Q: The target is a DUF1090 domain-containing protein from Pseudomonadota, and the binder is a 66-residue minibinder.
Target sequence: MIKTVASLLLVAAAWMAPQAYAGCTYPTAPEKIPDGNSATLEEMTAAKTQVVQYNKDMEAYLSCLKLENEGKIAEAGDSITPDQKKELERMQVQKHNAAIDELEAVATQFNEQLRAYNGKNKKK
Starting binder sequence: MDEEELEILIEILFEVVQELVQLIIELESVGGGGGGGDDEDEIEPLPREIRYKIKLAIMLLQFMQL

The predicted pose of the binder on its target:
């Protein structure tokens, strides 16, 4: 019977906490892009998995940013000015573009190494 | 690479291509009429995201050749 009370308290605490805009978690880039000229297939496969996961984590971060801004605008209601709303949206776009640039940098670097790997191993 | 891993890669590639198609349609609708309002001077995210998604698709295609 004690377990039922604990479950209700957890739900209530979540609703009481103003954590809708506490911050979005920025994902960690893959640890290491292997050298395609010397890496094994296993190393290249592991790096591919990390790049795919990094993409998914960054998409979640970008979705979180959008919801965070929408929450800030909704919470401010009538107190937000058009200029303040535009500035929030501008900062969101800036963070979005920075995140996409990071994703692109990793993909570009890995594609170069993958191309080198394919060139070496196709000939064998 | 085994058949199960290849199927997973094909599924991921298909999702990336679907996302890319939607981004291109969205970009064309903004460029086609300037519709959607005067605050569209912040639309640089779409071309960036398209360029990135192309590189991600290239990664998957190169890996499928292994």
């Amino acid at each position: 019977m004690i377990k039922t009370v604990a479950s209700l308290l957890l739900v209530a605490a979540a609703w009481m906490a103003p954590q809708a805009y506490a911050g979005c978690t920025y994902p960690t880039a893959p640890e290491k892009i292997p050298d395609g000229n010397s890496a094994t297939l296993e190393e290249m496969t592991a790096a591919k998995t990390q790049v795919v996961q990094y993409n998914k984590d960054m998409e979640a971060y970008l979705s979180c940013l959008k919801l965070e801004n929408e929450g800030k605008i909704a919470e401010a209601g009538d107190s937000i000015t058009p200029d303040q709303k535009k500035e929030l949206e501008r900062m969101q776009v800036q963070k979005h573009n920075a995140a996409i640039d990071e994703l692109e940098a990793v993909a570009t670097q890995f594609n170069e190494q993958l191309r080198a790997y394919n060139g070496k191993n196709k000939k064998k | 690479m085994d058949e199960e891993e290849l199927e997973i890669l094909i599924e991921i590639l298909f999702e990336v291509v679907q996302e890319l198609v939607q981004l291109i349609i969205e970009l064309e609708s903004v460029g086609g009429g300037g519709g959607g309002g005067d605050d569209e001077d912040e639309i640089e995210p779409l071309p960036r995201e398209i360029r990135y998604k192309i590189k991600l698709a290239i990664m998957l295609l190169q890996f499928m050749q292994l």
Structures and binding effects alike are calculated here; none of them has been measured. The first mutant is Y52E/F63L, with both substitutions in the binder's second helix. In the parent, Y52 hydrogen-bonds to target N55 and packs against N55, L103, E104 and A107, while F63 packs against target M44, T45, K48 and L114. What happens?

A: The pair is predicted to be severely harmful, so the parent stays as it is. The model no longer places the binder with confidence, which leaves no new contacts to compare. One plausible reason is that E52 brings a negative charge to a spot beside target E104, also negative. The pair alone can't show how much F63L contributes.

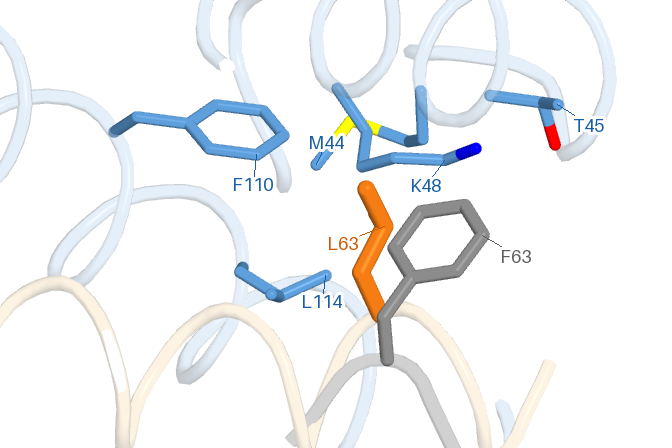
F63L laid onto the earlier design's pose, with the old side chain in gray, the new one in orange and target residues M44, T45, K48, F110 and L114 in blue. Each close-up shows one of several predicted models, with close polar atoms joined by dashes; the text follows the consensus of the predictions, so the two can differ.

Q: Now Y52G alone. This takes away the whole tyrosine side chain, with its hydrogen bond to target N55 and its packing on N55, L103, E104 and A107. How does it fare?

A: Y52G is predicted to be harmful, and the parent is kept. Again there is no reliable placement from which to read contacts. Glycine has no side chain to fill the space the tyrosine occupied, which probably explains much of the loss.

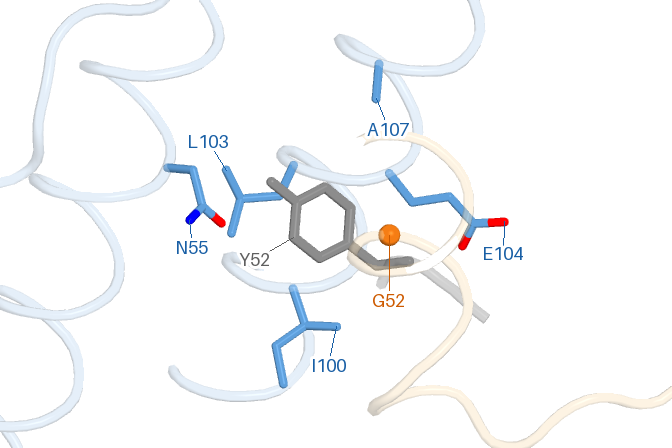
Y52G beside target residues N55, I100, L103, E104 and A107.

Q: What about Y52T? Threonine keeps a hydroxyl group but is much smaller than tyrosine, and it has to cover the same target residues.

A: This substitution, too, is predicted to be harmful, and the parent is unchanged. Here the binder can be placed: T52 still packs against target L103 and E104, but the contacts with N55 and A107 are gone. Nearby, the binder's E49 gains a hydrogen bond to target H96 and packing on I100, which evidently doesn't make up for the loss. The likely reason is size, since threonine is too small to cover what tyrosine covers.

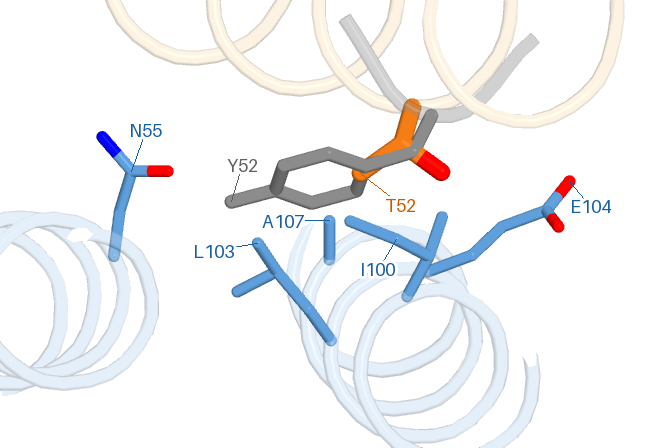
Y52T beside target residues N55, I100, L103, E104 and A107.

Q: The next mutant is E49A/Y52F. In the parent, E49 sits one helical turn before Y52 and only grazes target H96 and I100. Phenylalanine keeps the ring of Y52 but drops its hydroxyl. Is the ring enough?

A: Not in this combination, which is predicted to be badly harmful; the parent carries on. No dependable pose comes out, so the contacts can't say which substitution matters more. Phenylalanine can't make the tyrosine's hydrogen bond to target N55, and that may be part of the cost.

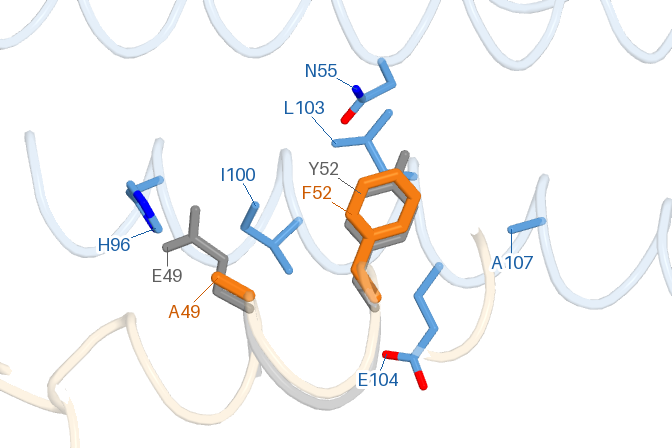
Y52F and E49A beside target residues N55, H96, I100, L103, E104 and A107.

Q: Consider E42L/R51H. E42, near the start of the second helix, lies at the edge of the interface and makes only slight contact with target R90. R51 packs on target E104 and forms a salt bridge with it. What does the pair do?

A: It is predicted to be harmful, so neither substitution is kept. The new contacts can't be read with confidence. A reasonable inference is that histidine, which is mostly uncharged at neutral pH, is a weaker partner for the negative E104 than arginine is. E42L may also contribute, and the two aren't separated here.

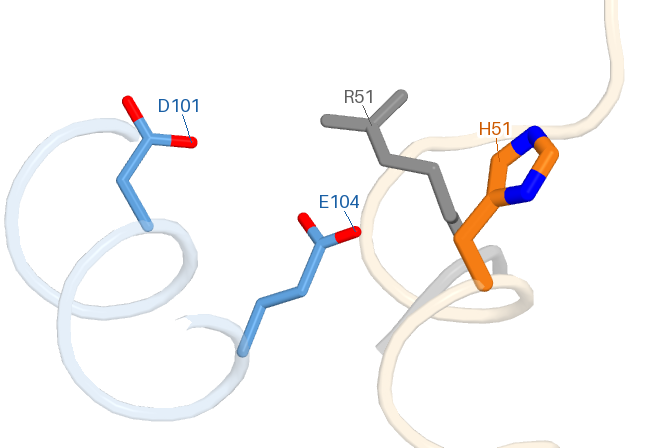
R51H beside target residues D101 and E104.

Q: Next is E19N/R48S. E19, in the binder's first helix, lies close to target E59, a residue of the same charge. R48, in the second helix, packs on target N97, I100 and D101 and makes a salt bridge with D101. One substitution removes a repulsion and the other removes an attraction. Which way does it go?

A: Strongly downhill: the mutant is predicted to be very harmful, and the parent stands. With no confident placement, the contacts don't divide the blame. Serine is short and uncharged, so it can't replace arginine's salt bridge with D101, and that is the likelier source of trouble.

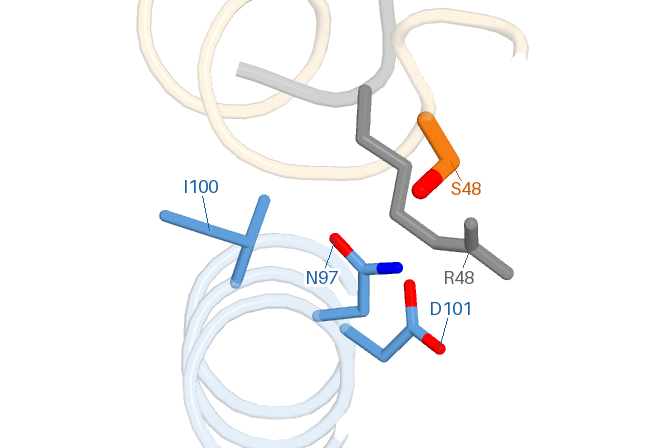
R48S laid onto the earlier design's pose, beside target residues N97, I100 and D101.

Q: The same two positions change again in E19I/R48E. Position 19 becomes hydrophobic, and position 48 goes from positive to negative, facing target D101. What is the effect?

A: Also very harmful, by prediction, so the parent is retained. The modelled pose isn't reliable enough to list contacts. E48 would put a negative charge near the negative D101, turning an attraction into a likely repulsion. As before, the share owed to position 19 is unknown.

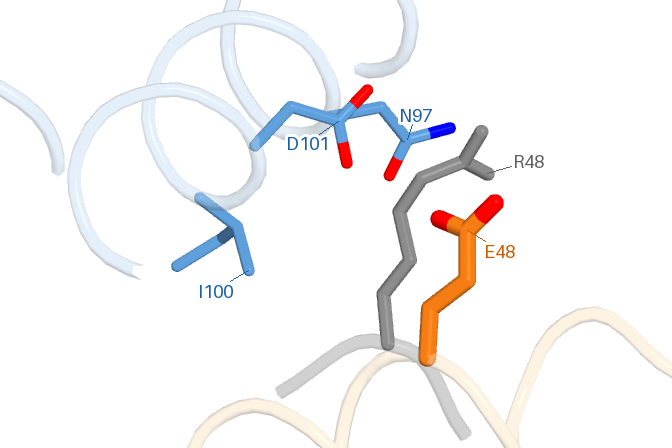
R48E laid onto the earlier design's pose, beside target residues N97, I100 and D101.

Q: R48Q tests position 48 by itself. Glutamine is fairly long and polar but carries no charge. Can it stand in for the arginine that packs on target N97, I100 and D101?

A: It can't, according to the prediction: this single substitution is severely harmful, and the parent remains. The binder has no confident placement. Because nothing else changes, the loss belongs to position 48, and the missing positive charge opposite D101 is the simplest explanation. It also fits the serine and glutamate results.

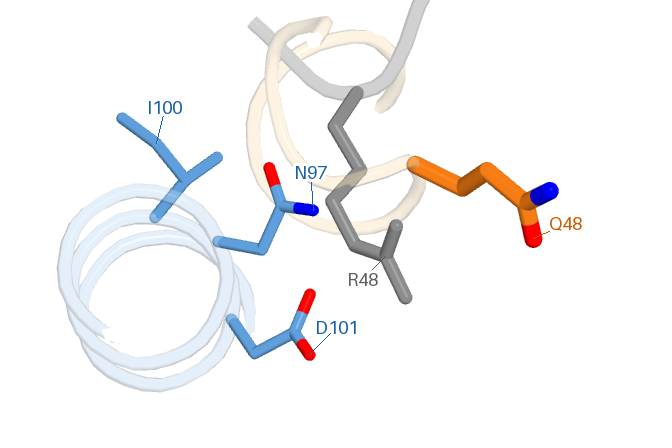
R48Q laid onto the earlier design's pose, beside target residues N97, I100 and D101.

Q: Now R51N/Q62H. R51 has its salt bridge with target E104. Q62, near the end of the second helix, packs on target L114, and its backbone hydrogen-bonds to N118. How does this mutant rank?

A: Far below the parent, which is kept; the pair is predicted to be greatly harmful. There are no trustworthy new contacts. Asparagine is shorter than arginine and uncharged, so the salt bridge with E104 can't form, which probably hurts. What Q62H adds to the damage can't be told from this pair.

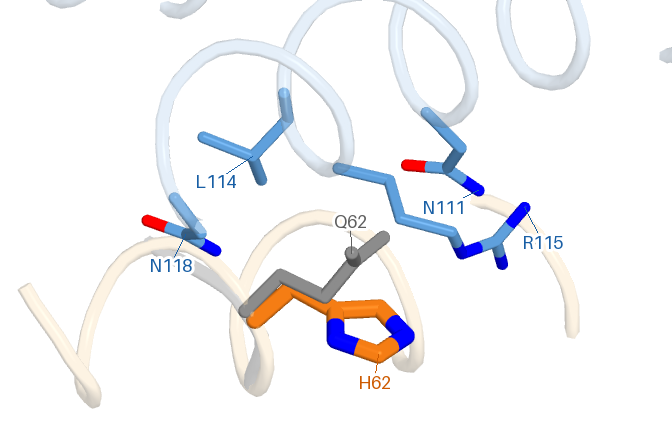
Q62H beside target residues N111, L114, R115 and N118.

Q: E49Q/L60S changes two residues with only light contacts: E49 near target H96 and I100, and L60 near target V52. Both are in the second helix. Does so little contact mean little effect?

A: No. The mutant is predicted to be severely harmful, and the parent is unchanged. The pose is lost, and the slight contacts in the parent don't explain so large a drop. Replacing a hydrophobic leucine with polar serine may be part of it, but neither substitution is isolated.

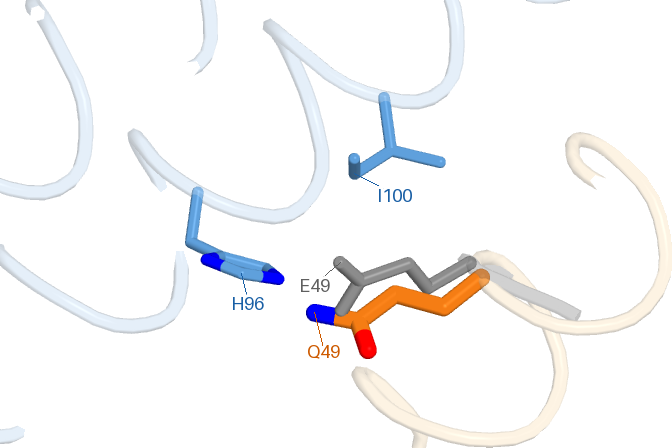
E49Q beside target residues H96 and I100.

Q: I12E/I58E puts a negative charge on each helix of the binder. In the parent, I12 makes slight contact with target V52, and I58 does the same with target N111 and R115. What do two glutamates do there?

A: They are predicted to be helpful together, and I12E/I58E becomes the new parent. E12 forms a salt bridge with target K48 and packs on V52; E58 forms one with R115 and packs on N111. Y52 also gains packing on target I100. The likely reason is charge, with each glutamate meeting a positive target residue, though the pair doesn't show which one matters more.

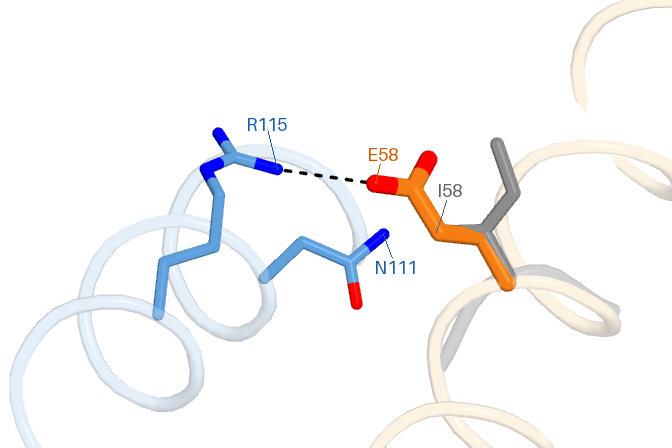
I58E beside target residues N111 and R115.

Q: On that parent, take E5M/L66A. E5, in the first helix, has no steady contact with the target. L66, the binder's last residue, packs on target L41 and Y117. What follows?

A: The mutant is predicted to be harmful, so both substitutions are dropped. M5 now packs on target T45, and L9 packs on K48, but A66 keeps only Y117, and the backbone of M59 loses its hydrogen bond to target N111. Alanine's smaller side chain plausibly accounts for the lost contact with L41. Whether that drives the result is uncertain, because E5M came with it.

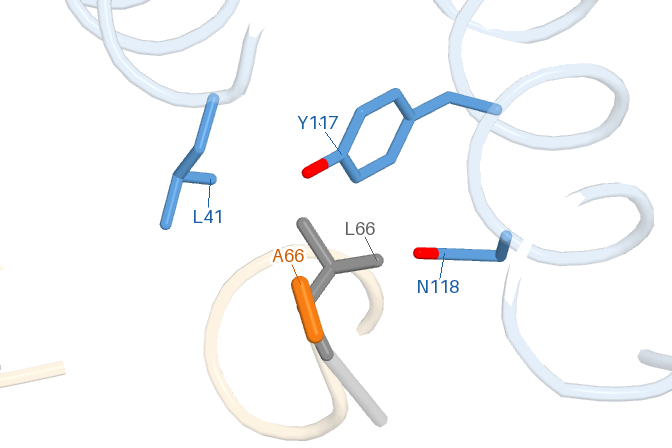
L66A beside target residues L41, Y117 and N118.

Q: Y52F now comes alone, on the I12E/I58E parent. Y52 there hydrogen-bonds to target N55 and packs on N55, I100, L103 and E104. What does removing just the hydroxyl do?

A: It is predicted to be harmful, and the parent is retained. F52 still packs well, on target N55, L103, E104 and A107, but the hydrogen bond to N55 and the contact with I100 are gone. The backbone hydrogen bond from M59 to N111 disappears as well. With the ring still in place, the missing hydroxyl is the likeliest reason.

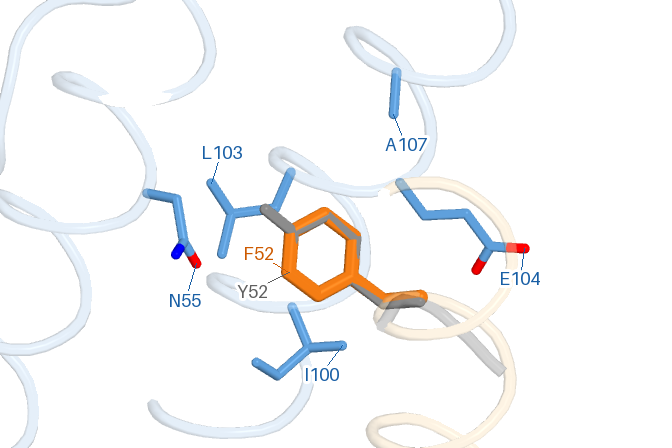
Y52F beside target residues N55, I100, L103, E104 and A107.

Q: Y52W/E58D enlarges one side chain and shortens another. Tryptophan is bigger than tyrosine and can still hydrogen-bond; aspartate keeps the charge that pairs E58 with target R115. Where does this mutant land?

A: Well below the parent, which stays: the prediction is strongly harmful. Yet W52 keeps a hydrogen bond to N55 and packs on N55, E59, I100 and L103, losing only E104, while D58 keeps its salt bridge with R115 but no longer packs on N111. M59's backbone hydrogen bond to N111 is lost too. Tryptophan's bulk may fit poorly, but these contacts don't fully explain so large a drop.

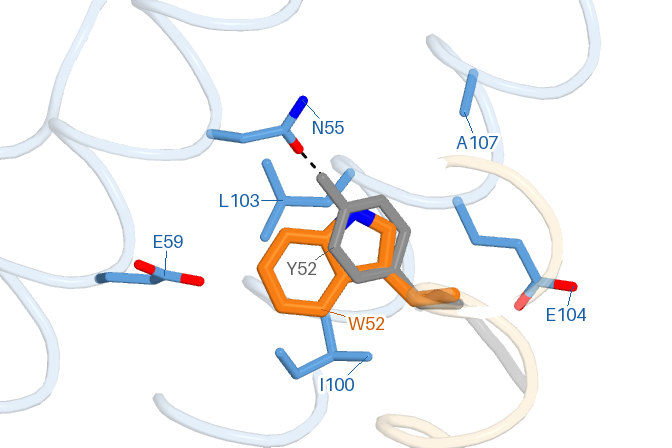
Y52W beside target residues N55, E59, I100, L103, E104 and A107.

Q: K55Y/Q62S comes next, with both residues on the second helix. K55 has a salt bridge with target E104, a hydrogen bond to T108 and a backbone hydrogen bond to N111. Q62 hydrogen-bonds to N111 and to the backbone of R115, packs on L114, and uses its own backbone to reach N118. What changes?

A: The pair is predicted to be harmful and isn't adopted. Y55 packs on target E104 and T108 and keeps the backbone hydrogen bond to N111, but the salt bridge is gone. S62 keeps only its packing on L114. Losing a positive charge beside E104 and a longer polar side chain at 62 could both matter, and their shares can't be separated.

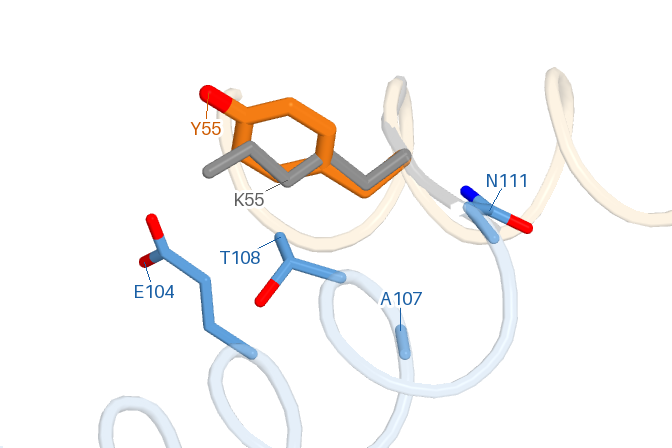
K55Y beside target residues E104, A107, T108 and N111.

Q: F63L returns, this time alone and on the I12E/I58E parent. F63 packs on target M44, T45, K48, F110 and L114. Does the smaller leucine cope?

A: Yes: it is predicted to be helpful, and F63L joins the parent. L63 packs on fewer target residues, namely K48, F110 and L114, and the binder also loses K53's salt bridge with E59 and K55's packing on E104. The contacts therefore don't explain the gain; a less bulky side chain may simply fit better. The result also makes Y52E the likelier culprit in the Y52E/F63L mutant, although the parent then was a different one.

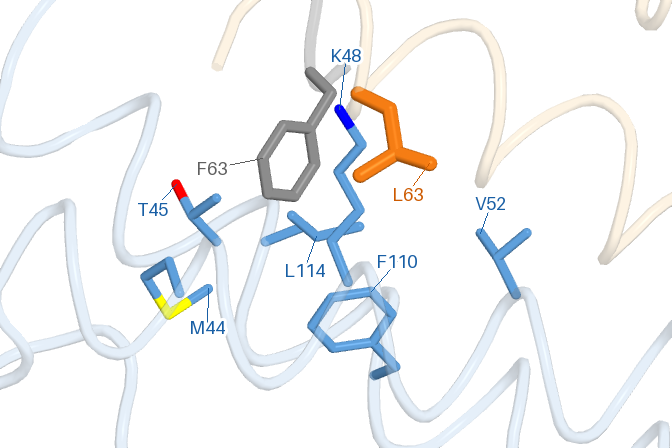
F63L beside target residues M44, T45, K48, V52, F110 and L114.

Q: With F63L in the parent, E49N/E58D is next. E49 hydrogen-bonds to target H96. E58 hydrogen-bonds to N111, packs on it, and has a salt bridge with R115. What do these two modest substitutions do?

A: Very little overall. They are predicted to be harmless, and with no gain the parent is left as it is. N49 keeps the hydrogen bond to H96, and D58 keeps both its hydrogen bond to N111 and its salt bridge with R115. Several neighbouring contacts shift, including the loss of R51's salt bridge with target D101. The kept polar contacts, along with the kept charge at 58, probably explain the small effect.

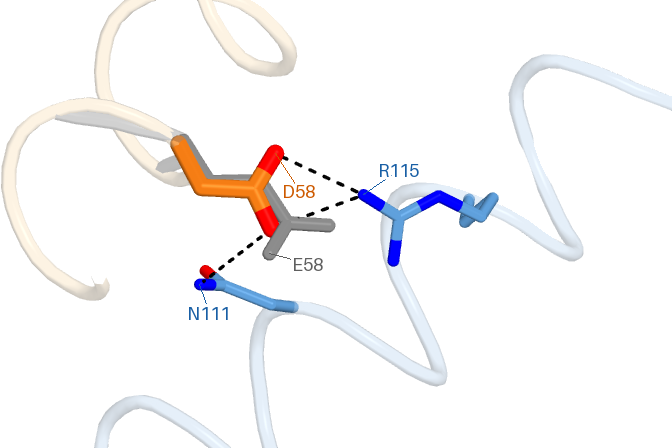
E58D beside target residues N111 and R115.

Q: P47T/L66A brings back the alanine at the binder's end, now with a different partner. P47, early in the second helix, has no steady target contact, and L66 packs on target L41, M44 and Y117. What is the outcome?

A: This mutant is predicted to be helpful, and both substitutions are carried forward. T47 still has no steady target contact, and A66 packs only on Y117. Elsewhere, L9 gains packing on K48 and E12 regains its salt bridge with K48, while R51 loses its salt bridge with D101. The direct contacts don't account for the improvement, and the pair doesn't say which substitution brings it.

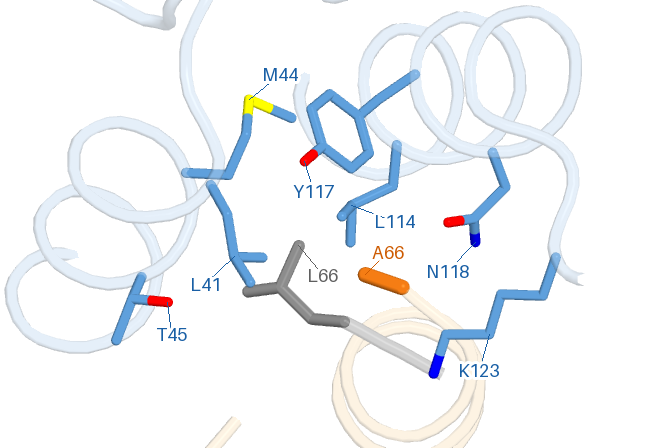
L66A beside target residues L41, M44, T45, L114, Y117, N118 and K123.

Q: On this newest parent, I8E/Y52F is tried. I8, in the first helix, makes slight contact with target K48. Y52 hydrogen-bonds to target N55 and packs on N55, I100, L103, E104 and A107. How does the pair compare?

A: It comes out level with the parent: harmless by prediction, but not an improvement, so it isn't adopted. E8 makes no steady target contact. F52 loses the hydrogen bond to N55 and the packing on I100, as it did when tried alone. R48 gains packing on I100 and Q62 on R115, while K55 loses its salt bridge with E104. I8E or the changed parent may offset the cost of Y52F, but the contacts don't settle it.

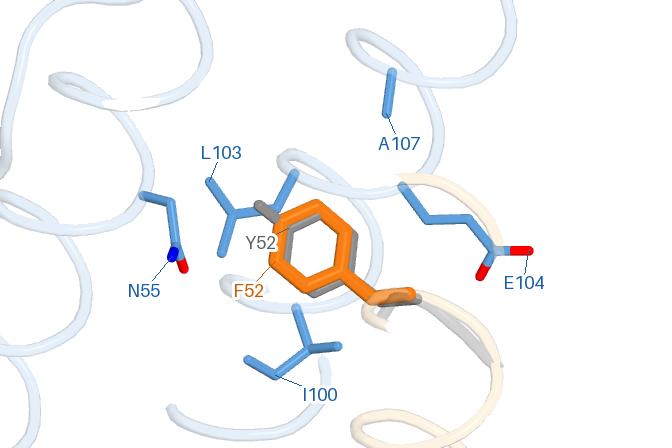
Y52F beside target residues N55, I100, L103, E104 and A107.

Q: Which design stands best after all of these, and what does it say about this target?

A: The best is the parent carrying I12E, P47T, I58E, F63L and L66A, predicted to be a far better binder than the start.
Final binder sequence: MDEEELEILIEELFEVVQELVQLIIELESVGGGGGGGDDEDEIEPLTREIRYKIKLAEMLLQLMQA

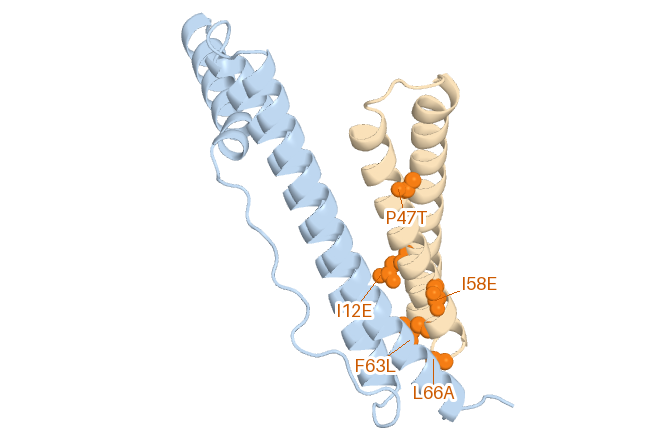
The whole final complex, with the target in pale blue, the binder in pale orange and the side chains that differ from the start shown as orange spheres.

Q: So what does this target want from a binder?

A: The predictions favor a second helix that carries most of the interface, with charges matched to the target's. Position 48 wants arginine, facing target D101: serine, glutamate and glutamine all go with severe losses, and glutamine does so alone. Positions 51 and 55 appear to want a positive side chain near target E104, though their replacements were tried only in pairs.

Position 52 favors tyrosine, which combines an aromatic ring with a hydrogen bond to target N55. Glycine, threonine and phenylalanine are each harmful alone, while phenylalanine paired with I8E is harmless. Glutamate and tryptophan appear only in strongly harmful pairs.

Glutamates at 12 and 58 suit the positive target residues K48 and R115, and aspartate at 58 may serve as well. At 63, leucine is favored over phenylalanine, so more hydrophobic bulk isn't always better. Glutamine at 62 is the safer choice, since both replacements came in harmful pairs. Alanine at 66 stays open: it is harmful beside E5M and helpful beside P47T.

What to avoid, then, is removing or reversing the charge at 48, shrinking the side chain at 52, and judging a position by its contact alone. E49Q/L60S shows that lightly touching residues can go with a large predicted loss, and F63L that fewer contacts can go with a predicted gain.